Researcher: The target is a transcriptional regulator from Serratia: MKALIGVMPEELIRKRILAIAKGEYQPQEREPKVWFTSMIALAQVLSNENIALLRLIDTARPETISQLAELSGRQVSNLSTTLKTLSGHGLVALEKQGRSVKPRALFTDFEIIVDQKLNARFSAA

The starting binder is this nanobody: QVQLVESGGGSVQAGGSLRLSCAASGTISIINTMGWFRQAPGKEREGVAALILKFGVPYYADSVKGRFTVSLDNAKNTVYLQMNSLKPEDTALYYCAATSNRYTISLSPEDYHYWGQGTQVTVSA

Backbone model:
């Protein structure tokens, strides 16, 4: 599944959220649902290694973070940190299954949109 | 672990009020948006209200705007749904839901990844 990723400073993301909540703005059909506050923040999170991790989760469907650690060759502590970061951007869901956590990849393909018209809309407001 | 437990459901006459509660427990620091959903028999689950916790912004479906209010008690880690002027068409199983995505403004069930068990609300004519 492909994510539409937007990049906008956090203050503009906040203004967009408020405008939607007030009924003053309606998102367009191809408007991003996944947001990053800068290109640097995006690059730090959606690295080639983390994209490969998302695809591994989707194909191998590990039942636990420990199984994913074995499959990916990463340490469990580093994986837990990475998965929480990915979850905070809406790229992974972390599902409780008893005492363990099962990761689920929400997206495996990406389209990055830097839309100056959208940025300008909330900068002037 | 993140657990969501709803309470406050029951039976009420049309025009009445009920207050639903959603108590969050466990690793609640990863929760960034809370939502209320409902499902009537034979219908698809639909979003009712959401609260974007980072920004303190409520968001409502048009069908409940002006009648329902979502709020947060940080001390109790509890989100409330105050339902006033209830109608028979509000009869449904009500669910509390959450997502770790920081920038979600959505009433779509697919954007929420942690779910409660549901509490029944029945509104008699």
């Amino acid at each position: 599944m492909k994510a539409l990723i937007g990049v906008m400073p956090e203050e503009l993301i906040r203004k967009r959220i408020l405008a939607i909540a007030k009924g003053e703005y309606q998102p367009q059909e191809r408007e991003p649902k996944v947001w990053f506050t800068s290109m640097i923040a995006l690059a730090q999170v959606l690295s080639n290694e983390n994209i490969a991790l998302l695809r591994l989760i989707d194909t191998a469907r590990p039942e636990t973070i420990s199984q994913l650690a074995e499959l990916s060759g990463r340490q469990v502590s580093n994986l837990s940190t990475t998965l929480k970061t990915l979850s905070g951007h809406g790229l992974v869901a972390l599902e409780k299954q008893g005492r363990s956590v099962k990761p689920r990849a929400l997206f495996t393909d990406f389209e990055i949109i830097v839309d100056q018209k959208l940025n300008a809309r909330f900068s002037a407001a | 672990q993140v657990q969501l437990v709803e309470s406050g459901g029951g039976s009420v006459q049309a025009g009445g009020s009920l207050r639903l509660s959603c108590a969050a427990s466990g690793t609640i620091s990863i929760i960034n948006t809370m939502g209320w959903f409902r499902q009537a028999p034979g219908k698809e689950r639909e979003g009712v209200a959401a609260l974007i916790l980072k920004f303190g912004v409520p968001y409502y479906a048009d069908s409940v705007k002006g009648r329902f209010t979502v709020s947060l008690d940080n001390a109790k880690n509890t989100v409330y749904l105050q339902m006033n002027s209830l109608k028979p068409e509000d009869t449904a199983l009500y669910y509390c839901a959450a997502t770790s995505n920081r920038y979600t403004i959505s009433l779509s069930p697919e954007d929420y990844h942690y779910w409660g068990q549901g509490t029944q609300v029945t509104v008699s004519a």

Where do they meet?

Modeller: All structures and changes in binding here are computed predictions, unconfirmed by experiment. Numbering runs sequentially along each chain, without an antibody scheme.

The binder's CDR2 lies along a helical stretch of the target from Glu10 to Ala21, as do Tyr103 and Ile105 of CDR3. Other CDR3 residues reach target Ser87, Gly88 and Gly90, and the strand carrying Ala93 and Leu94.

Researcher: What does p.Asn101Leu do in CDR3?

Modeller: Predicted binding is stronger, and this becomes the baseline. Leucine keeps asparagine's contact with target Gly90 and adds Phe107, a plausible nonpolar partner. Binder Ile30 and Asn32 gain contacts around target Ser87 and Gly88, while binder Ser100 and Arg102 lose some there, so local rearrangement may also contribute.

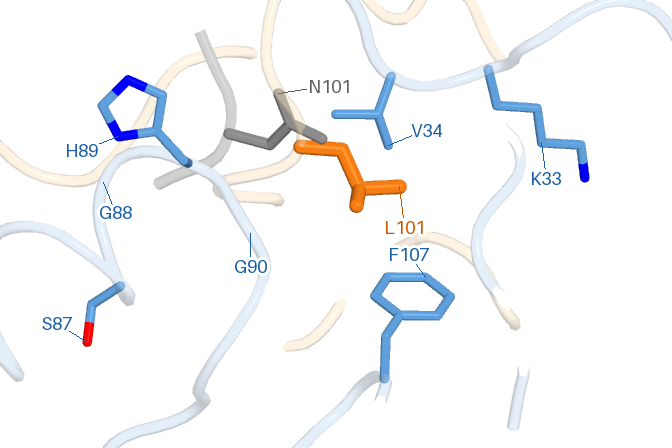
The p.Asn101Leu site, with the old side chain gray, the new one orange and target residues, including Gly90 and Phe107, blue. Here and below, any dashes link polar atoms that lie close in one sampled model; the text goes by what most predictions agree on, which may be fewer bonds.

Researcher: And p.Ile105Trp, further along that loop?

Modeller: It ranks worse than the baseline. Tryptophan retains target Ile20 and Ala21 and adds Ile17, but binder Tyr59 loses target Ala21 and binder Phe55 loses target Glu10. The bulky ring may disturb its neighbours along the helix.

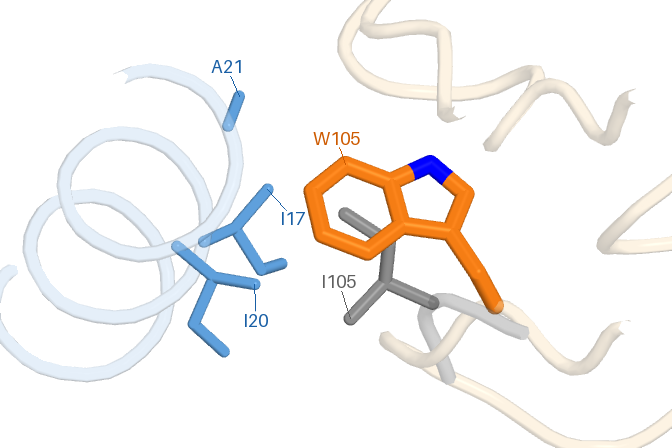
The change p.Ile105Trp beside target Ile17, Ile20 and Ala21.

Researcher: How does p.Ile30Tyr in CDR1 fare?

Modeller: It is predicted to bind more weakly. Isoleucine rests against target Ser87 and Gly88, whereas tyrosine meets Lys84 instead. Binder Asn32 also loses its hydrogen bond to the target's Gly88 backbone, suggesting that the ring fits this close approach poorly.

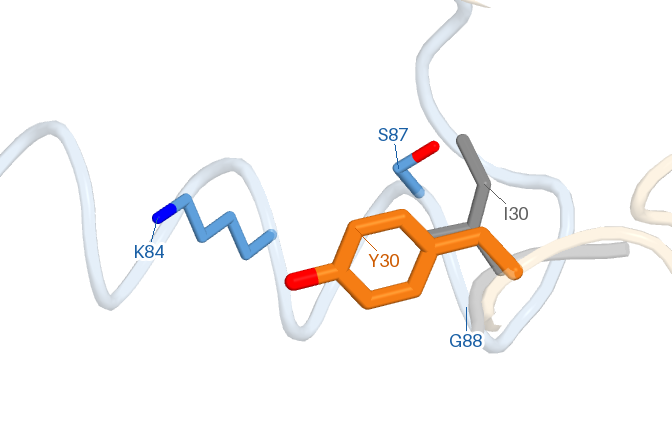
The change p.Ile30Tyr with target Lys84, Ser87 and Gly88.

Researcher: What about p.Phe55Leu in CDR2?

Modeller: That is a predicted loss. Phenylalanine spans target Glu10, Arg14 and Ile17, while leucine keeps only Arg14. The salt bridge from binder Lys54 to target Glu10 also disappears. Being hydrophobic seems insufficient here without the ring's broad face.

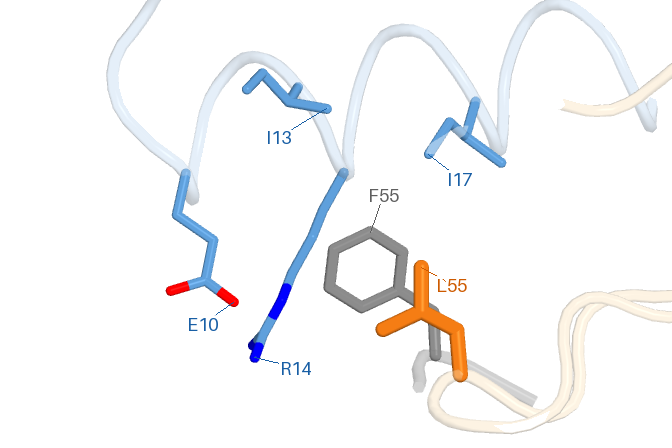
The change p.Phe55Leu against target Glu10, Ile13, Arg14 and Ile17.

Researcher: What happens with p.Ile30Asn?

Modeller: Predicted binding is weaker. Asparagine still touches target Ser87 and Gly88, and binder Gln1 gains a backbone hydrogen bond with target Leu94, so the contacts don't explain it. Partly burying a polar amide may carry a cost.

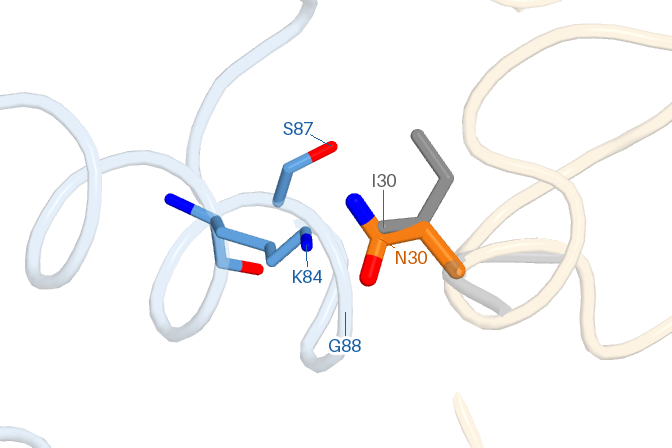
The change p.Ile30Asn near target Lys84, Ser87 and Gly88.

Researcher: How about p.Ser29Arg + p.Ser100Pro, in CDR1 and CDR3?

Modeller: The pair ranks worse. Binder Ser29 only grazes target Lys84, and arginine finds no stable partner. Proline touches target Gly90 but gives up serine's hydrogen bonds to the backbones of target Ser87 and Gly90. Its rigid ring and missing backbone NH could be responsible, though neither change is isolated.

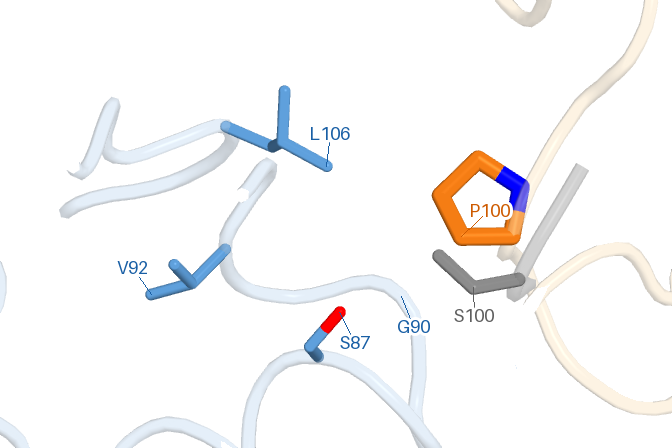
The change p.Ser100Pro among target Ser87, Gly90, Val92 and Leu106.

Researcher: And p.Ser29Asp + p.Ile52Asn, in CDR1 and CDR2?

Modeller: This variant is predicted to bind more tightly, and both changes join the baseline. Aspartate turns a glancing contact with target Lys84 into a salt bridge, while asparagine loosens the contact with target Ile17. Elsewhere, binder Thr104 gains a hydrogen bond to target Arg16, and CDR3 loses those to target Glu10, Lys33 and Trp35. Charge pairing is a plausible explanation, but the credit belongs to the changes jointly.

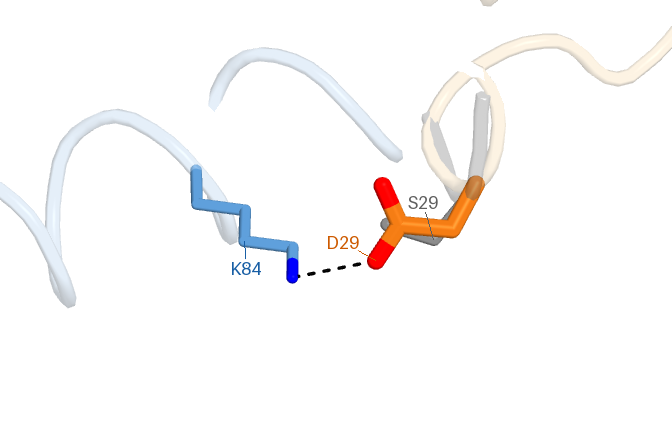
The change p.Ser29Asp beside target Lys84.

Researcher: What comes of p.Ser100Arg + p.Arg102Lys, both in CDR3?

Modeller: Together they give a predicted loss. The new Arg100 still bonds to the target's Ser87 backbone but lacks the backbone hydrogen bond with Gly90. Binder Arg102 lies against target His89, which the shorter lysine merely brushes. Either loss could matter.

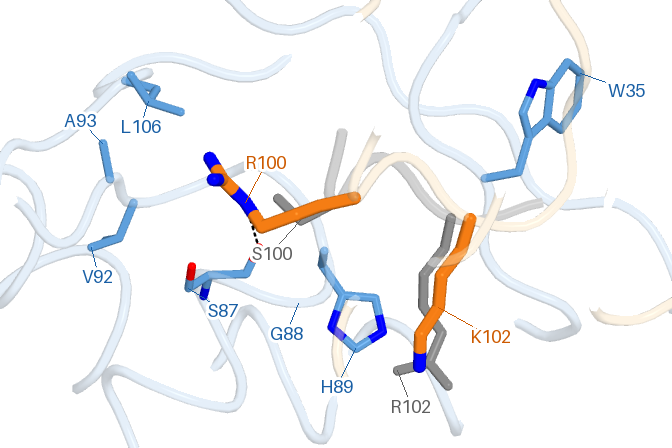
The changes p.Ser100Arg + p.Arg102Lys with target residues including Trp35, Ser87 and His89.

Researcher: What does p.Tyr114Arg do at the end of CDR3?

Modeller: Predicted binding is about the same, so the baseline keeps tyrosine. Both residues hydrogen-bond to the backbone of target Leu94, which may explain the tolerance. The salt bridge between binder Asp29 and target Lys84 drops out without an evident net cost.

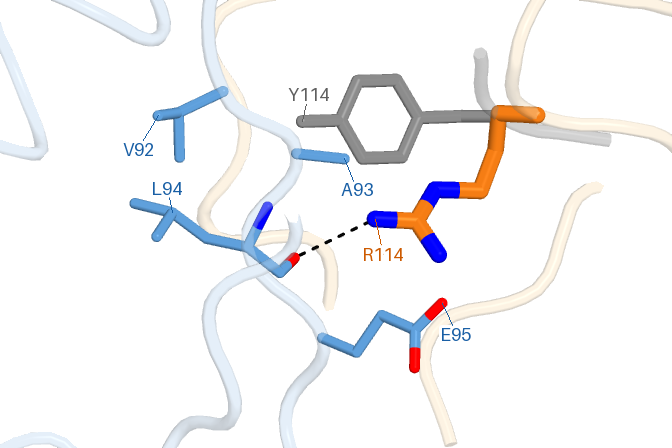
The change p.Tyr114Arg alongside target Val92, Ala93, Leu94 and Glu95.

Researcher: And p.Tyr59Trp + p.Tyr114Phe, in CDR2 and CDR3?

Modeller: That combination ranks worse. Tryptophan covers target Ile20 and Ala21, as tyrosine does. Phenylalanine has no hydroxyl and loses the bond to the target's Leu94 backbone. Hydrogen bonds from binder Asn32 and Thr104 also go, and the cost cannot be assigned to either change alone.

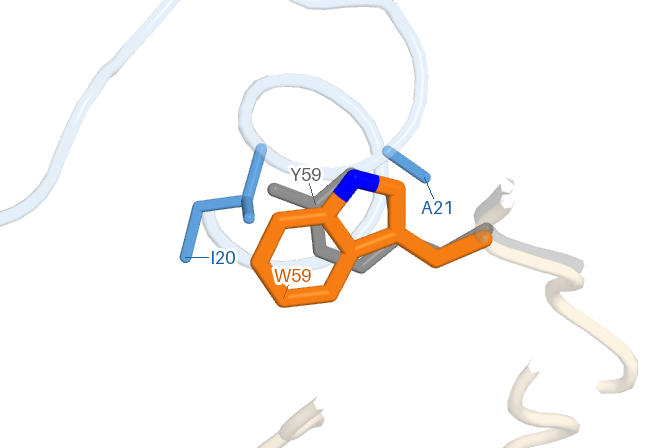
The change p.Tyr59Trp next to target Ile20 and Ala21.

Researcher: How does p.Phe55Lys compare?

Modeller: Predicted binding is far weaker. Lysine gives up the ring's contacts with target Glu10 and Ile17 and puts a positive charge near target Arg14. Binder Lys54 again loses its salt bridge. Repulsion probably compounds the loss of packing seen with leucine.

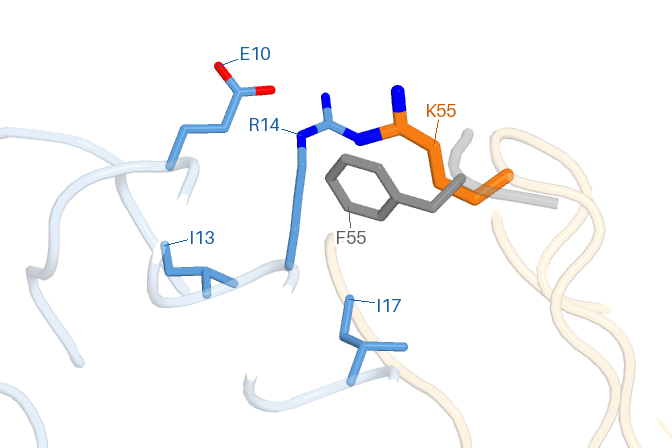
The change p.Phe55Lys with target Glu10, Ile13, Arg14 and Ile17.

Researcher: What about p.Tyr103Gln in CDR3?

Modeller: It is predicted to bind more weakly. Tyrosine reaches from target Glu10 and Ile13 across to Trp35 and Thr37, while glutamine retains only Ile13 and Trp35. A slim, flexible amide apparently fills this space less well than a ring.

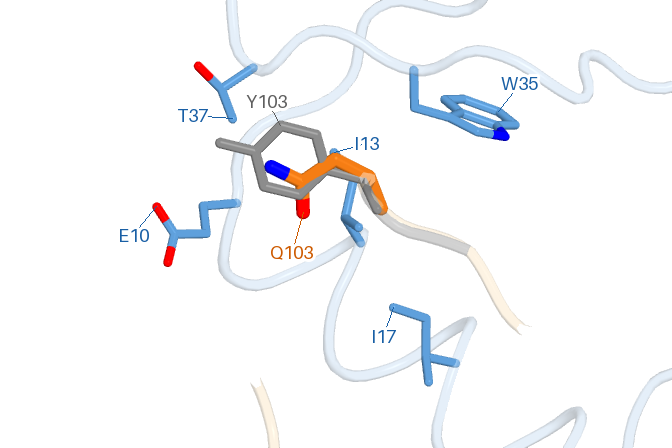
The change p.Tyr103Gln among target Glu10, Ile13, Ile17, Trp35 and Thr37.

Researcher: Where does p.Ser100Tyr rank?

Modeller: Below the baseline. Tyrosine leans on target Gly90 and Leu106 but forfeits serine's hydrogen bonds to the Ser87 and Gly90 backbones. Binder His113 also loses target Leu106, so the ring may be displacing an existing contact.

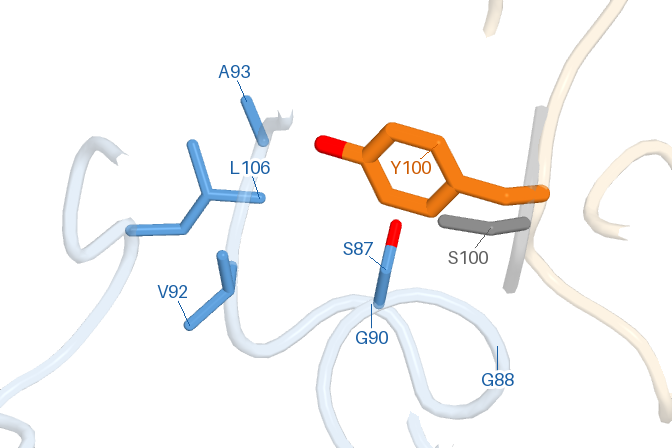
The change p.Ser100Tyr with nearby target residues, including Ser87, Gly90 and Leu106.

Researcher: What is the effect of p.Ile105Phe?

Modeller: A large predicted loss. Phenylalanine keeps target Ile17 and Ile20 and adds Ala21, while binder Thr104 switches its hydrogen bond from target Arg16 to the Lys33 backbone. As with tryptophan, a ring here may unsettle its neighbours, though the contacts don't account for the size of the loss.

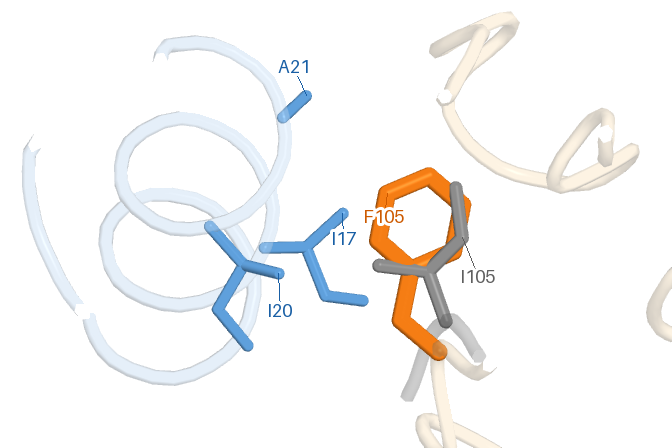
The change p.Ile105Phe against target Ile17, Ile20 and Ala21.

Researcher: And p.Ser100Leu?

Modeller: A predicted gain, which is carried into the baseline. Leucine loses serine's bond to target Ser87 but preserves the backbone hydrogen bond with Gly90 and adds contact with Ala93. Binder Asn52 also settles against target Ile17. Leucine seems to supply nonpolar packing without disrupting the backbone pairing.

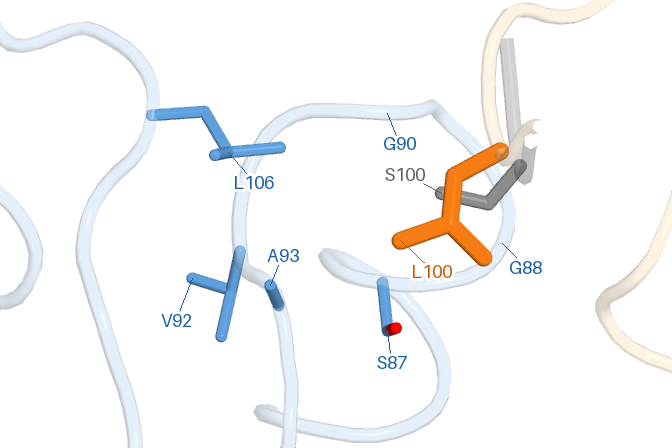
The change p.Ser100Leu amid target residues including Ser87, Gly90 and Ala93.

Researcher: From there, what does p.Leu100Phe do?

Modeller: It weakens predicted binding. Phenylalanine touches target Gly90 and Leu106 as well as Ala93, but the backbone hydrogen bond with Gly90 is gone. Proline, arginine and tyrosine lose that bond too, which suggests it matters more than extra contact.

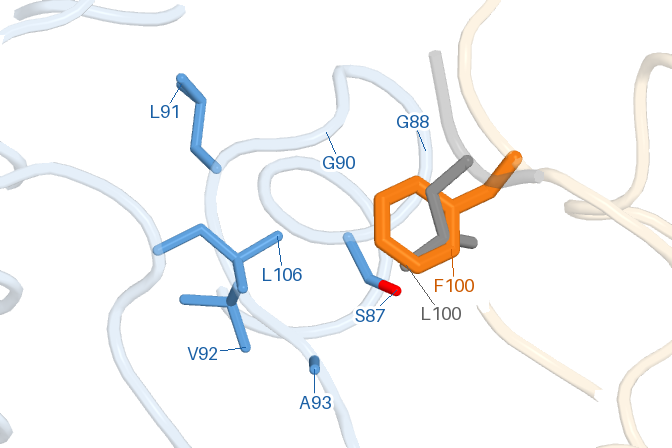
The change p.Leu100Phe with target residues including Gly90, Ala93 and Leu106.

Researcher: How does p.His113Ser in CDR3 fare?

Modeller: It ranks worse. Histidine rests on target Leu106, whereas serine only skims Leu106 and Arg104, probably because it is too short. Binder Gln1 also loses contact with target Val101.

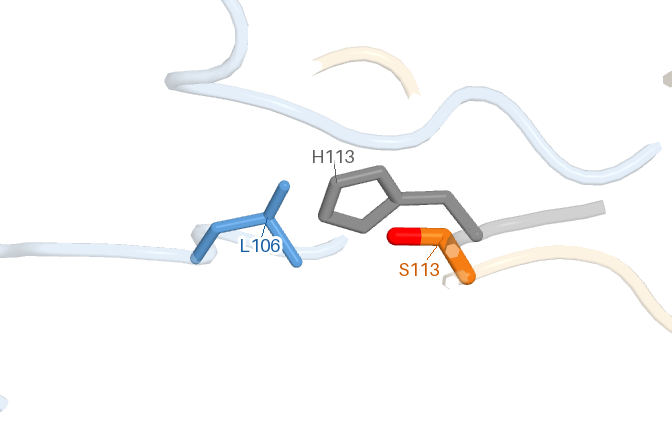
The change p.His113Ser beside target Leu106.

Researcher: Which design is best overall?

Modeller: The one carrying p.Ser29Asp + p.Ile52Asn + p.Ser100Leu + p.Asn101Leu. It ranks far better than the start, and its interface is predicted with confidence. Its sequence is: QVQLVESGGGSVQAGGSLRLSCAASGTIDIINTMGWFRQAPGKEREGVAALNLKFGVPYYADSVKGRFTVSLDNAKNTVYLQMNSLKPEDTALYYCAATLLRYTISLSPEDYHYWGQGTQVTVSA

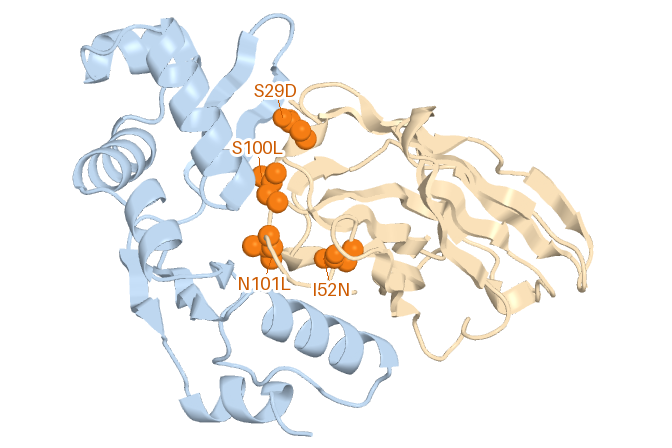
The whole final complex, with the target pale blue, the binder pale orange and side chains that differ from the start as orange spheres.

Researcher: So what does this target want from a binder?

Modeller: Along the target helix from Glu10 to Ala21, the predictions favor aromatic rings at binder positions 55 and 103 and a compact, branched isoleucine at 105. Binder Val57 and Tyr59 extend that nonpolar surface, and Lys54 pairs with target Glu10.

Around target Gly90, they favor leucines at binder positions 100 and 101, with the backbone hydrogen bond from 100 intact. The partner of Leu101 is less certain, since in the final model it lies against target Lys33. They also favor keeping binder Ile30 near target Gly88 and binder His113 on target Leu106. At binder position 114, tyrosine and arginine both supply a hydrogen bond to the target's Leu94 backbone. Binder Asp29, opposite target Lys84, is favored in combination with Asn52.

On the binder, the predictions argue against aromatic rings at 100 or 105, tyrosine or asparagine at 30, smaller replacements at 55, 103 or 113, and especially a positive charge at 55, beside target Arg14. A side chain that touches more of the target can still lower predicted binding when existing hydrogen bonds or neighbouring contacts are lost.